# An antibody Fv against Gin, the inhibitor of sigma-G

The target was the inhibitor of sigma-G, Gin, from Peptococcaceae: MRAEVYPVCRQCGQVPRYGLFDGFRIHGNFFCTECQERLLSAEIGSPFYLAMAAGLKEALRQKRGG

The starting Fv, numbered sequentially along each chain, was: VH: EVQLVESGGGLVQPGGSLRLSCAASGFTVSDYSMHWVRQAPGKGLEWVGLIQSDKDLTIYDPKFQDRATISADNSKNTAYLQMNSLRAEDTAVYYCARFNKQYFDYWGQGTLVTVSS VL: DIQMTQSPSSLSASVGDRVTITCRASRDIYDALNWYQQKPGKAPKVLIYYTDSLAEGVPSRFSGSGSGTDYTLTISSLQPEDFATYYCLQNDVVPFTFGQGTKVEIK

Backbone model:
């Protein structure tokens, strides 16, 4: 079985080289380490900061409706 | 203006090889994930693989893993798909597409590959 | 691989009809679902991304909904130019996988 999972970052759309170990999931939504690092250095209120914050908030909000 | 132009399609014998080109303009290929998608005549869309050339990363659907090579020449702003050991079922229009964070926002016109004796 | 199953495979409808196309994923894809329209001889064009976000320039009669494994594209009032084949795509993980397509024919 070739079971390696290559998650797509919800924020930037990139596939991280190290797969699942190169980011984190919030209720299945994957956010890569590169975007996490950009957030830590982003100016508060910048376009990147606001987009990332919105994506994280949305991921935290959901209960999977099931 | 963003544009993608595929070329290199044509008639190939079974067992043969072909290299397709995807020339990009209006953006830098290394800034995006570039993908190849194919469509056999009268059939649906099938994802082949991607390149993230800024990270030297390529990923393929397993069914193409041993027969396909995706590459890029950033100095020519061009991505490539090399297909080897071609068979009749590889007959398809091959598209390249740019993945813009959440979806494919630009596609080329496609290039037809026909594998036939 | 995540399998995407569309239904119906084809449909015929009249101008003005409400049309609904469904897509089921073999497991949760966490809203990472696009809808594409493809007309004969042309490349696909995105309509909807991340389940319900309308792509730029796409008419508002197109809408998306769903969660988990079940997703829906709705055309609220079918127009003659909507004759096309529609594909869903999951982009939660690579390999990306398309549904098999739904051909919409206008009577």
């Amino acid at each position: 079985m070739r079971a390696e999972v290559y998650p797509v970052c919800r924020q930037c759309g990139q596939v991280p080289r190290y797969g699942l170990f190169d980011g984190f999931r919030i209720h299945g939504n994957f956010f890569c380490t590169e975007c996490q690092e950009r957030l830590l250095s982003a100016e508060i209120g910048s376009p990147f900061y606001l987009a990332m914050a919105a994506g994280l908030k949305e991921a935290l909000r959901q209960k999977r409706g099931g | 203006e963003v544009q993608l132009v595929e070329s290199g399609g044509g008639l190939v014998q079974p067992g043969g090889s072909l290299r397709l080109s995807c020339a990009a303009s209006g953006f830098t290929v290394s800034d995006y994930s570039m993908h190849w998608v194919r469509q056999a005549p009268g059939k649906g869309l099938e994802w082949v693989g991607l390149i993230q050339s800024d990270k030297d990363l390529t990923i393929y659907d397993p069914k193409f893993q041993d027969r396909a090579t995706i590459s890029a020449d950033n100095s020519k702003n061009t991505a490539y798909l090399q297909m080897n050991s071609l068979r009749a079922e590889d007959t398809a229009v091959y598209y390249c597409a740019r993945f813009n964070k959440q979806y494919f926002d630009y596609w080329g016109q496609g290039t037809l590959v026909t594998v036939s004796s | 691989d995540i399998q995407m199953t569309q239904s119906p495979s084809s449909l015929s409808a009249s101008v003005g009809d409400r049309v609904t196309i469904t897509c089921r994923a073999s497991r949760d894809i966490y809203d990472a679902l696009n809808w594409y329209q493809q007309k004969p001889g042309k490349a696909p064009k995105v309509l909807i991304y991340y389940t319900d976000s309308l792509a730029e320039g796409v008419p508002s009669r197109f809408s998306g909904s769903g969660s988990g494994t079940d997703y829906t594209l709705t055309i609220s009032s079918l127009q003659p130019e909507d004759f096309a084949t529609y594909y869903c795509l999951q982009n939660d993980v690579v390999p990306f996988t398309f549904g098999q397509g739904t051909k919409v024919e206008i009577k």

All structures, and all verdicts on whether binding rose, fell or held steady, were computed rather than measured.

## CDR-L3 and the target's N-terminal loop

The first round made the swap L:N91→Y in CDR-L3, which was predicted to be neutral. (H: and L: mark the binder's heavy and light chains, and target residues carry no prefix.) The asparagine had only grazed V8, and the much larger tyrosine did no more. A hydrogen bond appeared elsewhere, from the backbone of H:D31 to Q14, without evident benefit. The starting design remained the parent sequence, meaning the best design so far and the one on which the next round was built.

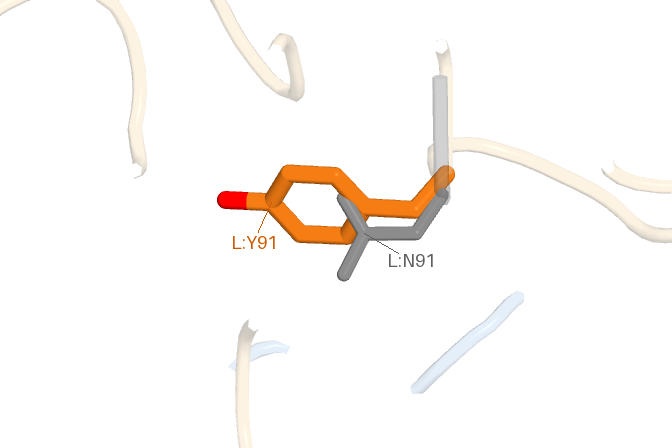
The site of L:N91→Y, with the old side chain gray and the new one orange; target residues, blue in the close-ups, are here too distant to be drawn. These views use one predicted model apiece and draw its polar contacts as dashes; the discussion ignores those that don't recur across predictions.

With L:V94→Y, further along the same loop, the modelled interface deteriorated sharply. The valine had formed a main-chain hydrogen bond with the backbone of Y6 while its side chain lay against Y6 and V15. The tyrosine variant could not be placed on the target with confidence, so its contacts are unknown. A plausible reading is that a space suited to a small branched side chain could not take an aromatic ring without disturbing the backbone pairing. Valine was kept.

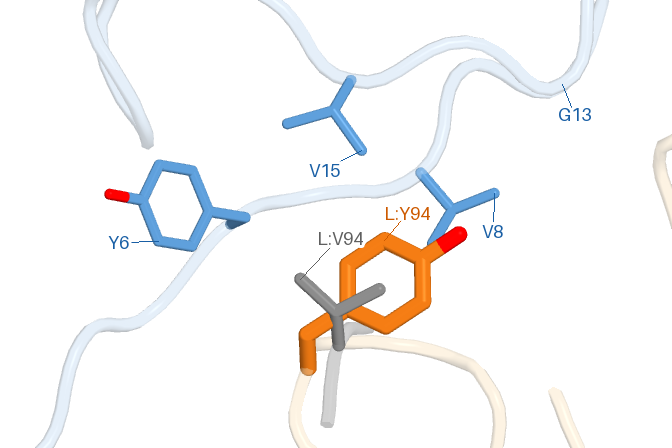
L:V94→Y, shown with target residues Y6, V8, G13 and V15.

## CDR-H2 and the light-chain contacts

The swap H:D56→L in CDR-H2 was predicted to be tolerated, with no advantage. The aspartate had made no lasting contact with the target, and the leucine merely brushed R17. Across the interface, L:Y50 gained a hydrogen bond to Q62. That a charged side chain could give way to a hydrophobic one with so little effect suggests a peripheral position. The parent sequence was unchanged.

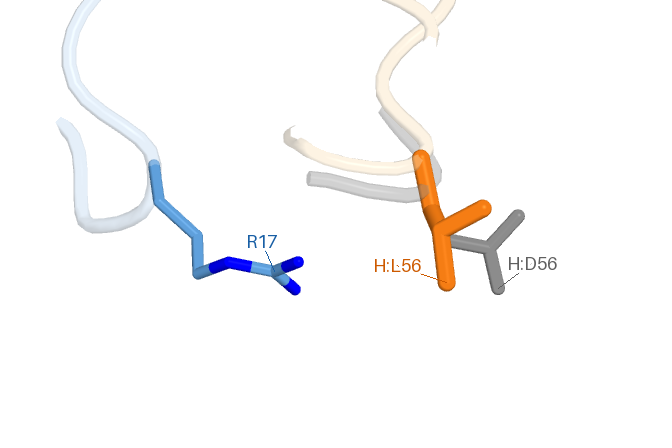
H:D56→L beside target residue R17.

The next round combined H:I59→E, L:Y50→R and L:V93→S, and the result was a predicted loss. In the parent sequence, H:I59 of CDR-H2 had rested on Y6 and V15, L:Y50 of CDR-L2 on R10, and L:V93 of CDR-L3 on V5 and Y6. No reliable bound arrangement emerged for the variant. Polar groups may have been poor partners for the hydrophobic patch around Y6, and an arginine may have been repelled by R10, but the effects could not be separated. All three swaps were dropped.

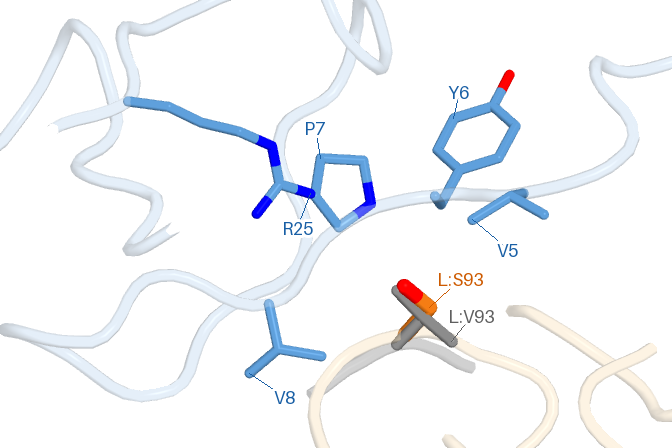
L:V93→S, with target residues V5, Y6, P7, V8 and R25.

## Packing at target residues Q14 and V8

In CDR-H1, H:S33→P was predicted to be beneficial. The serine had had no consistent partner on the target, whereas the proline ring sat against Q14. Proline offers a compact nonpolar surface and also restricts its own backbone, so the gain may have come from the new packing, from a steadier loop, or from both. The swap entered the parent sequence.

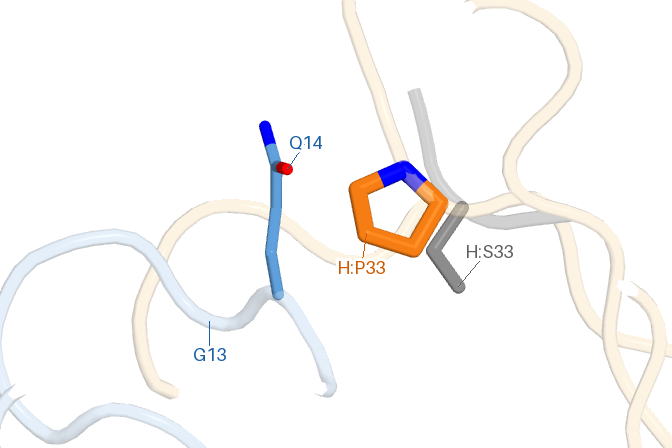
H:S33→P next to target residues G13 and Q14.

The swap L:F96→L in CDR-L3 followed, and the modelled interface improved. The phenylalanine had pressed against V8, while the smaller leucine scarcely reached it, so the contacts do not explain the result. One possibility is that less bulk let the surrounding loops settle more comfortably. Leucine was carried forward alongside H:P33.

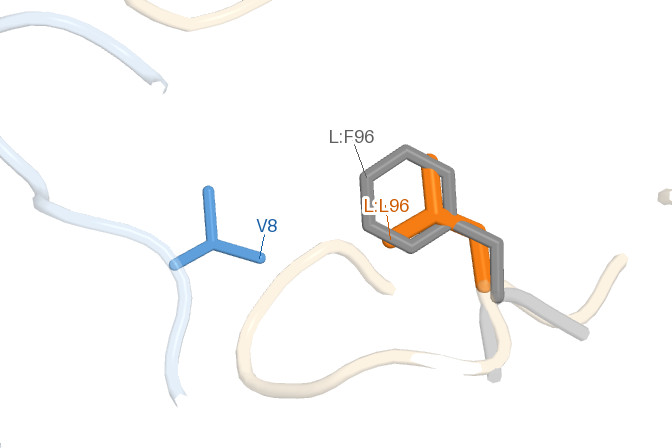
L:F96→L and target residue V8.

## The surfaces facing target residues R10 and R17

Together, H:Q102→G, L:Y30→K and L:Y50→W were predicted to be severely damaging. In CDR-H3, the glutamine had formed a hydrogen bond to the backbone of R10, and glycine offered only glancing contact with C12 and G13. In CDR-L1, lysine lay on G28 as the tyrosine had. The tryptophan stayed against R10 but lacked the hydrogen bonds that L:Y50 had made to R10 and N29.

Other contacts shifted too. H:L57 lost its hold on R17, and H:K101 stopped packing against C12 while its backbone pairing moved from G13 to C12, although L:V93 gained contact with V5. A flexible glycine might have loosened CDR-H3, but this round could not assign the loss to any single swap. None was retained.

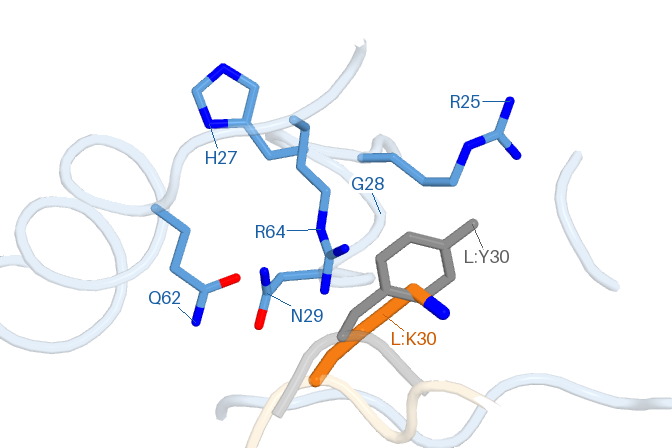
L:Y30→K among target residues R25, H27, G28, N29, Q62 and R64.

Pairing H:L57→F with L:Y50→W gave a predicted gain. The leucine in CDR-H2 had leaned on R17 alone, whereas the phenylalanine spread across Y6, V15, P16 and R17. The tryptophan again gave up the tyrosine's hydrogen bonds, this time lying against both R10 and N29. The backbone of L:Y30 gained a hydrogen bond to N29, while H:D56 lost its backbone bond to R17 and H:I59 its contact with V15.

Broad aromatic faces suit a surface made of rings, aliphatic groups and the long stems of arginines, and the extra packing may have outweighed the lost bonds. Neither swap was tested alone, so the credit belongs to the pair. Both joined the parent sequence.

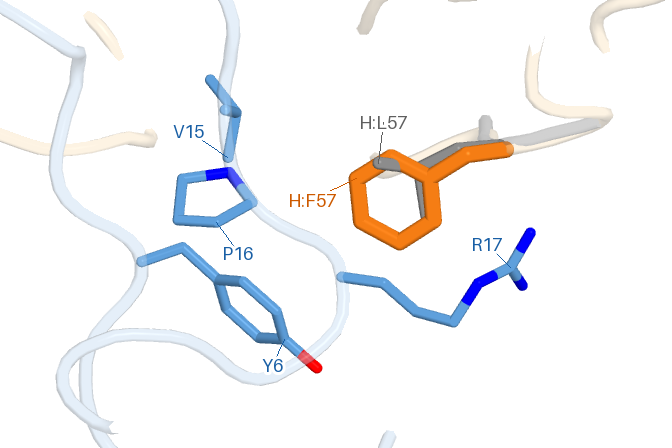
H:L57→F, with target residues Y6, V15, P16 and R17.

## Polar side chains around the interface

The swap H:D54→N in CDR-H2 left the modelled interface about as good as before. Aspartate and asparagine are nearly identical in shape, and each only skimmed Q14. The backbone of H:D56 recovered its hydrogen bond to R17. The negative charge at H:54 thus seemed to matter little, and the parent sequence stood.

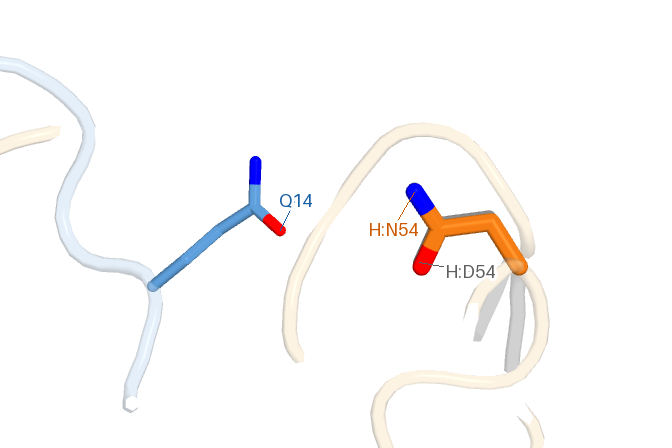
H:D54→N near target residue Q14.

In CDR-L1, L:D31→I was predicted to be neutral. The aspartate had made a hydrogen bond to Q62 and a salt bridge with R64, and isoleucine replaced these with packing against E58 and Q62. Exposed polar interactions compete with water and are often worth less than they appear, which may be why nonpolar contact could stand in for them. The aspartate stayed.

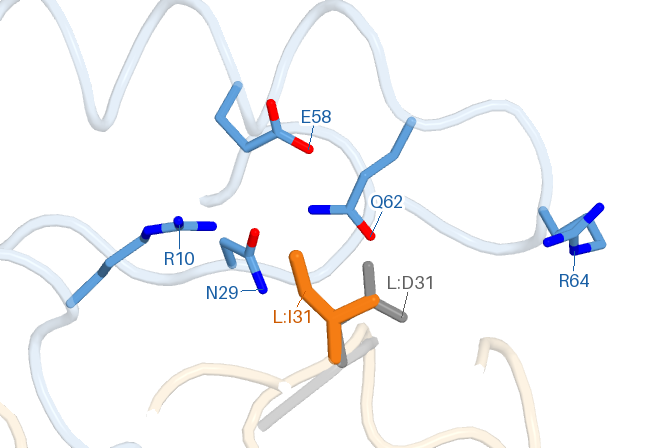
L:D31→I, shown with target residues R10, N29, E58, Q62 and R64.

The neighbouring swap, L:Y30→T, brought neither a predicted gain nor a loss. The tyrosine had covered H27 and G28 and bonded through its backbone to N29. Threonine kept only the G28 contact, and L:W50 no longer lay against N29. The aromatic ring therefore appeared dispensable, although nothing favored removing it and the swap was not adopted.

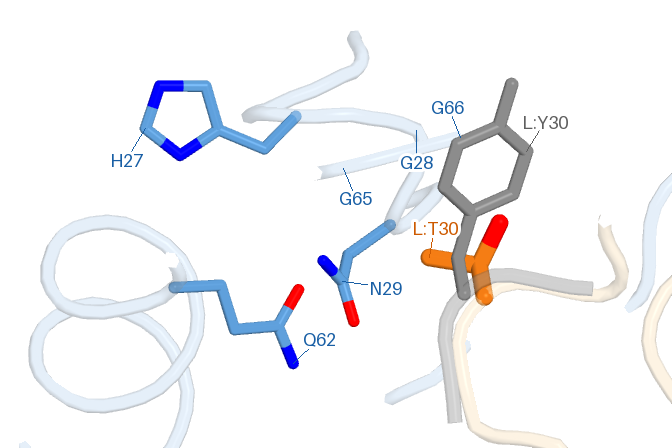
L:Y30→T, with target residues including H27, G28, N29 and Q62.

Shortening a CDR-H3 amide by H:Q102→N was predicted to be tolerated. Glutamine had reached the backbone of R10 with a hydrogen bond, while asparagine, one methylene shorter, made only faint contact with that residue. Elsewhere, L:V93 gained packing against Y6. Either the hydrogen bond contributed little or the new contact offset its loss. The parent sequence kept its glutamine.

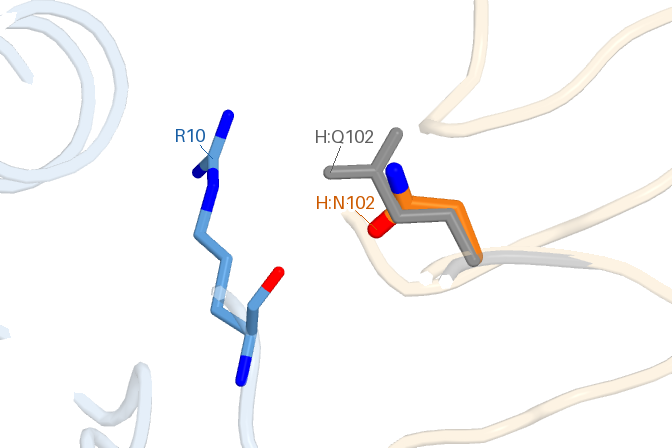
H:Q102→N beside target residue R10.

Made on its own, L:Y30→K was predicted to be deleterious. The lysine preserved the G28 contact and the backbone bond to N29, but it left H27 and lay against R64, bringing two positive charges close together. Since threonine had also given up H27 at no apparent cost, repulsion is a likelier explanation than loss of the ring. Tyrosine was retained.

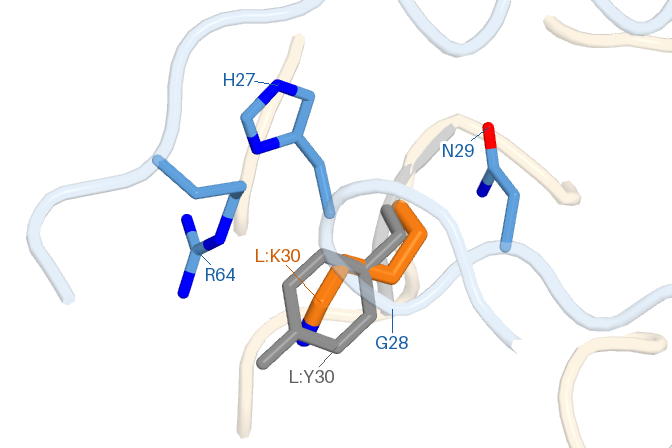
L:Y30→K, with target residues H27, G28, N29 and R64.

## The heavy chain along the target loop from R10 to R17

The swap H:P33→L produced a large predicted loss. Proline had rested on Q14, and leucine extended this contact to G13, but H:Q52 in CDR-H2 lost its packing against V15. The bulkier residue may have nudged the target loop away from CDR-H2, or CDR-H1 may have missed the restraint of the ring. Proline, now favored over both a smaller polar residue and a larger hydrophobic one, remained in place.

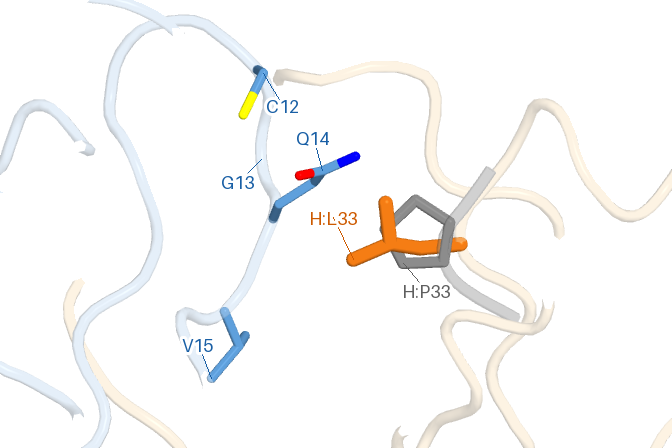
H:P33→L alongside target residues C12, G13, Q14 and V15.

A round of H:F57→Y, H:F99→Y and L:Y30→F, each adding or removing a ring hydroxyl, was predicted to be damaging. H:Y57 formed a hydrogen bond to the backbone of P16 and stayed against P16 and R17, but lost the phenylalanine's contacts with Y6 and V15. In CDR-H3, H:Y99 added V8 to the existing contact with G13. L:F30 kept G28 and the backbone bond to N29 but no longer met H27, and H:I59 regained V15.

The withdrawal of H:57 from the hydrophobic patch is one plausible cause, though the swaps were not tested separately. The set was discarded.

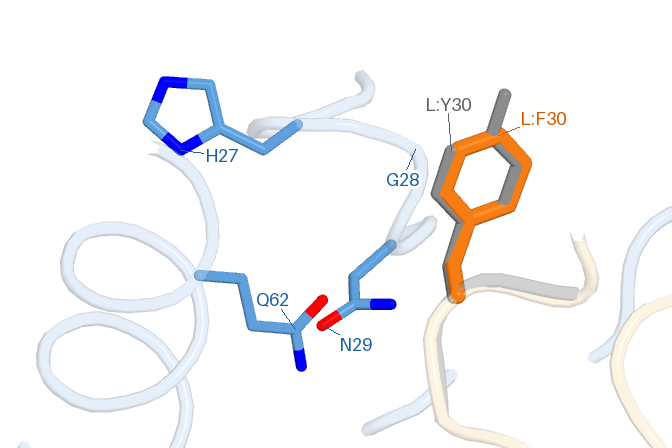
L:Y30→F, shown with target residues H27, G28, N29 and Q62.

With H:L50→I in CDR-H2, the modelled interface neither improved nor deteriorated. Both isomers lay at the very limit of contact with V15, and the only contact gained was between L:V93 and Y6. Moving the branch point of so lightly engaged a side chain apparently mattered little, and leucine was kept.

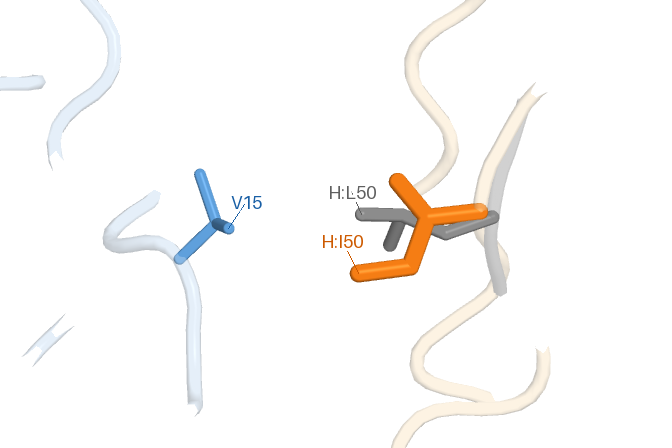
H:L50→I near target residue V15.

The combination of H:Y32→N, H:K101→Y and L:N91→Y was predicted to be advantageous. Position H:32 in CDR-H1 made no persistent target contact with either side chain. In CDR-H3, the lysine had lain against C12, whereas the tyrosine lay against R10 and Q11 and preserved the backbone pairing with G13. L:Y91 grazed R10 as well as V8. Around them, H:I59 gained packing with V15, H:F99 with V8 and H:Q102 with R10, while L:W50 moved off R10, L:V94 moved off V15, and L:Y30 lost its backbone bond to N29.

Of the three swaps, H:K101→Y changed its own contacts most, and L:N91→Y had been neutral alone in an earlier parent sequence. This hints at a role for the new CDR-H3 ring without establishing it. All three were carried forward.

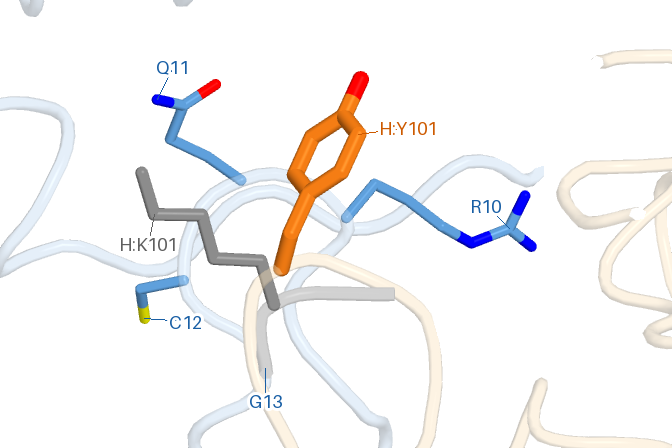
H:K101→Y, with target residues R10, Q11, C12 and G13.

## The interface as a whole

The best design carried H:Y32→N, H:S33→P, H:L57→F, H:K101→Y, L:Y50→W, L:N91→Y and L:F96→L. It represented a large predicted gain over the starting Fv, and its interface was modelled with confidence.

Its sequence was: VH: EVQLVESGGGLVQPGGSLRLSCAASGFTVSDNPMHWVRQAPGKGLEWVGLIQSDKDFTIYDPKFQDRATISADNSKNTAYLQMNSLRAEDTAVYYCARFNYQYFDYWGQGTLVTVSS VL: DIQMTQSPSSLSASVGDRVTITCRASRDIYDALNWYQQKPGKAPKVLIYWTDSLAEGVPSRFSGSGSGTDYTLTISSLQPEDFATYYCLQYDVVPLTFGQGTKVEIK

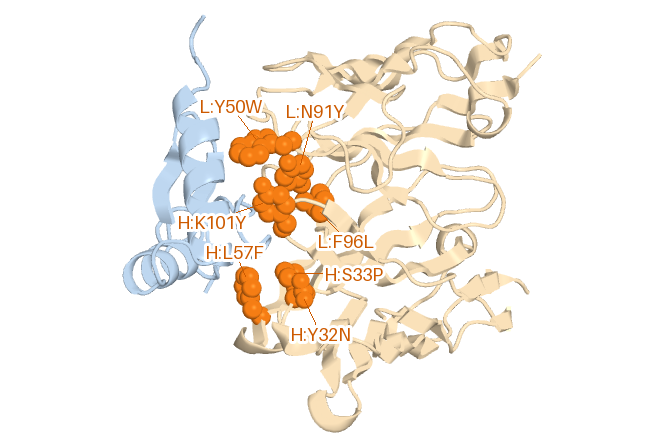
The whole final complex, with the target pale blue, the binder pale orange and the side chains that differ from the start as orange spheres.

The predictions favor a binder that follows the target loop from V5 to R17 and pairs with its exposed backbone. In the final model, the main chains of L:V94, L:D92 and H:Y101 bonded to those of Y6, V8 and G13, while the amides of H:Q52 and H:Q102 reached the backbone at V15 and R10. Nonpolar packing surrounded these bonds. The favored pattern is a compact proline at H:33 against Q14, small branched residues at L:93 and L:94 beside Y6, and hydrophobic side chains such as H:F57 and H:I59 over Y6 and V15.

Aromatic residues also featured at H:99, over V8 and G13, at H:101, over R10 and Q11, and at L:50, where tryptophan ended up against G55 and E58 with a hydrogen bond to N29. Support for the new rings at H:57, H:101 and L:50 came only from combined swaps. Complementary charges completed the interface, with H:K55 meeting E34, L:D92 meeting R10, and L:D28 and L:D31 meeting R64, although the charge at L:31 was replaceable.

The predictions argue against a bulky ring at L:94, leucine in place of the proline at H:33, and a positive charge at L:30 near R64. Less certainly, since the evidence came from grouped swaps, they also disfavor polar replacements over the patch formed by V5, Y6 and V15, and glycine at H:102.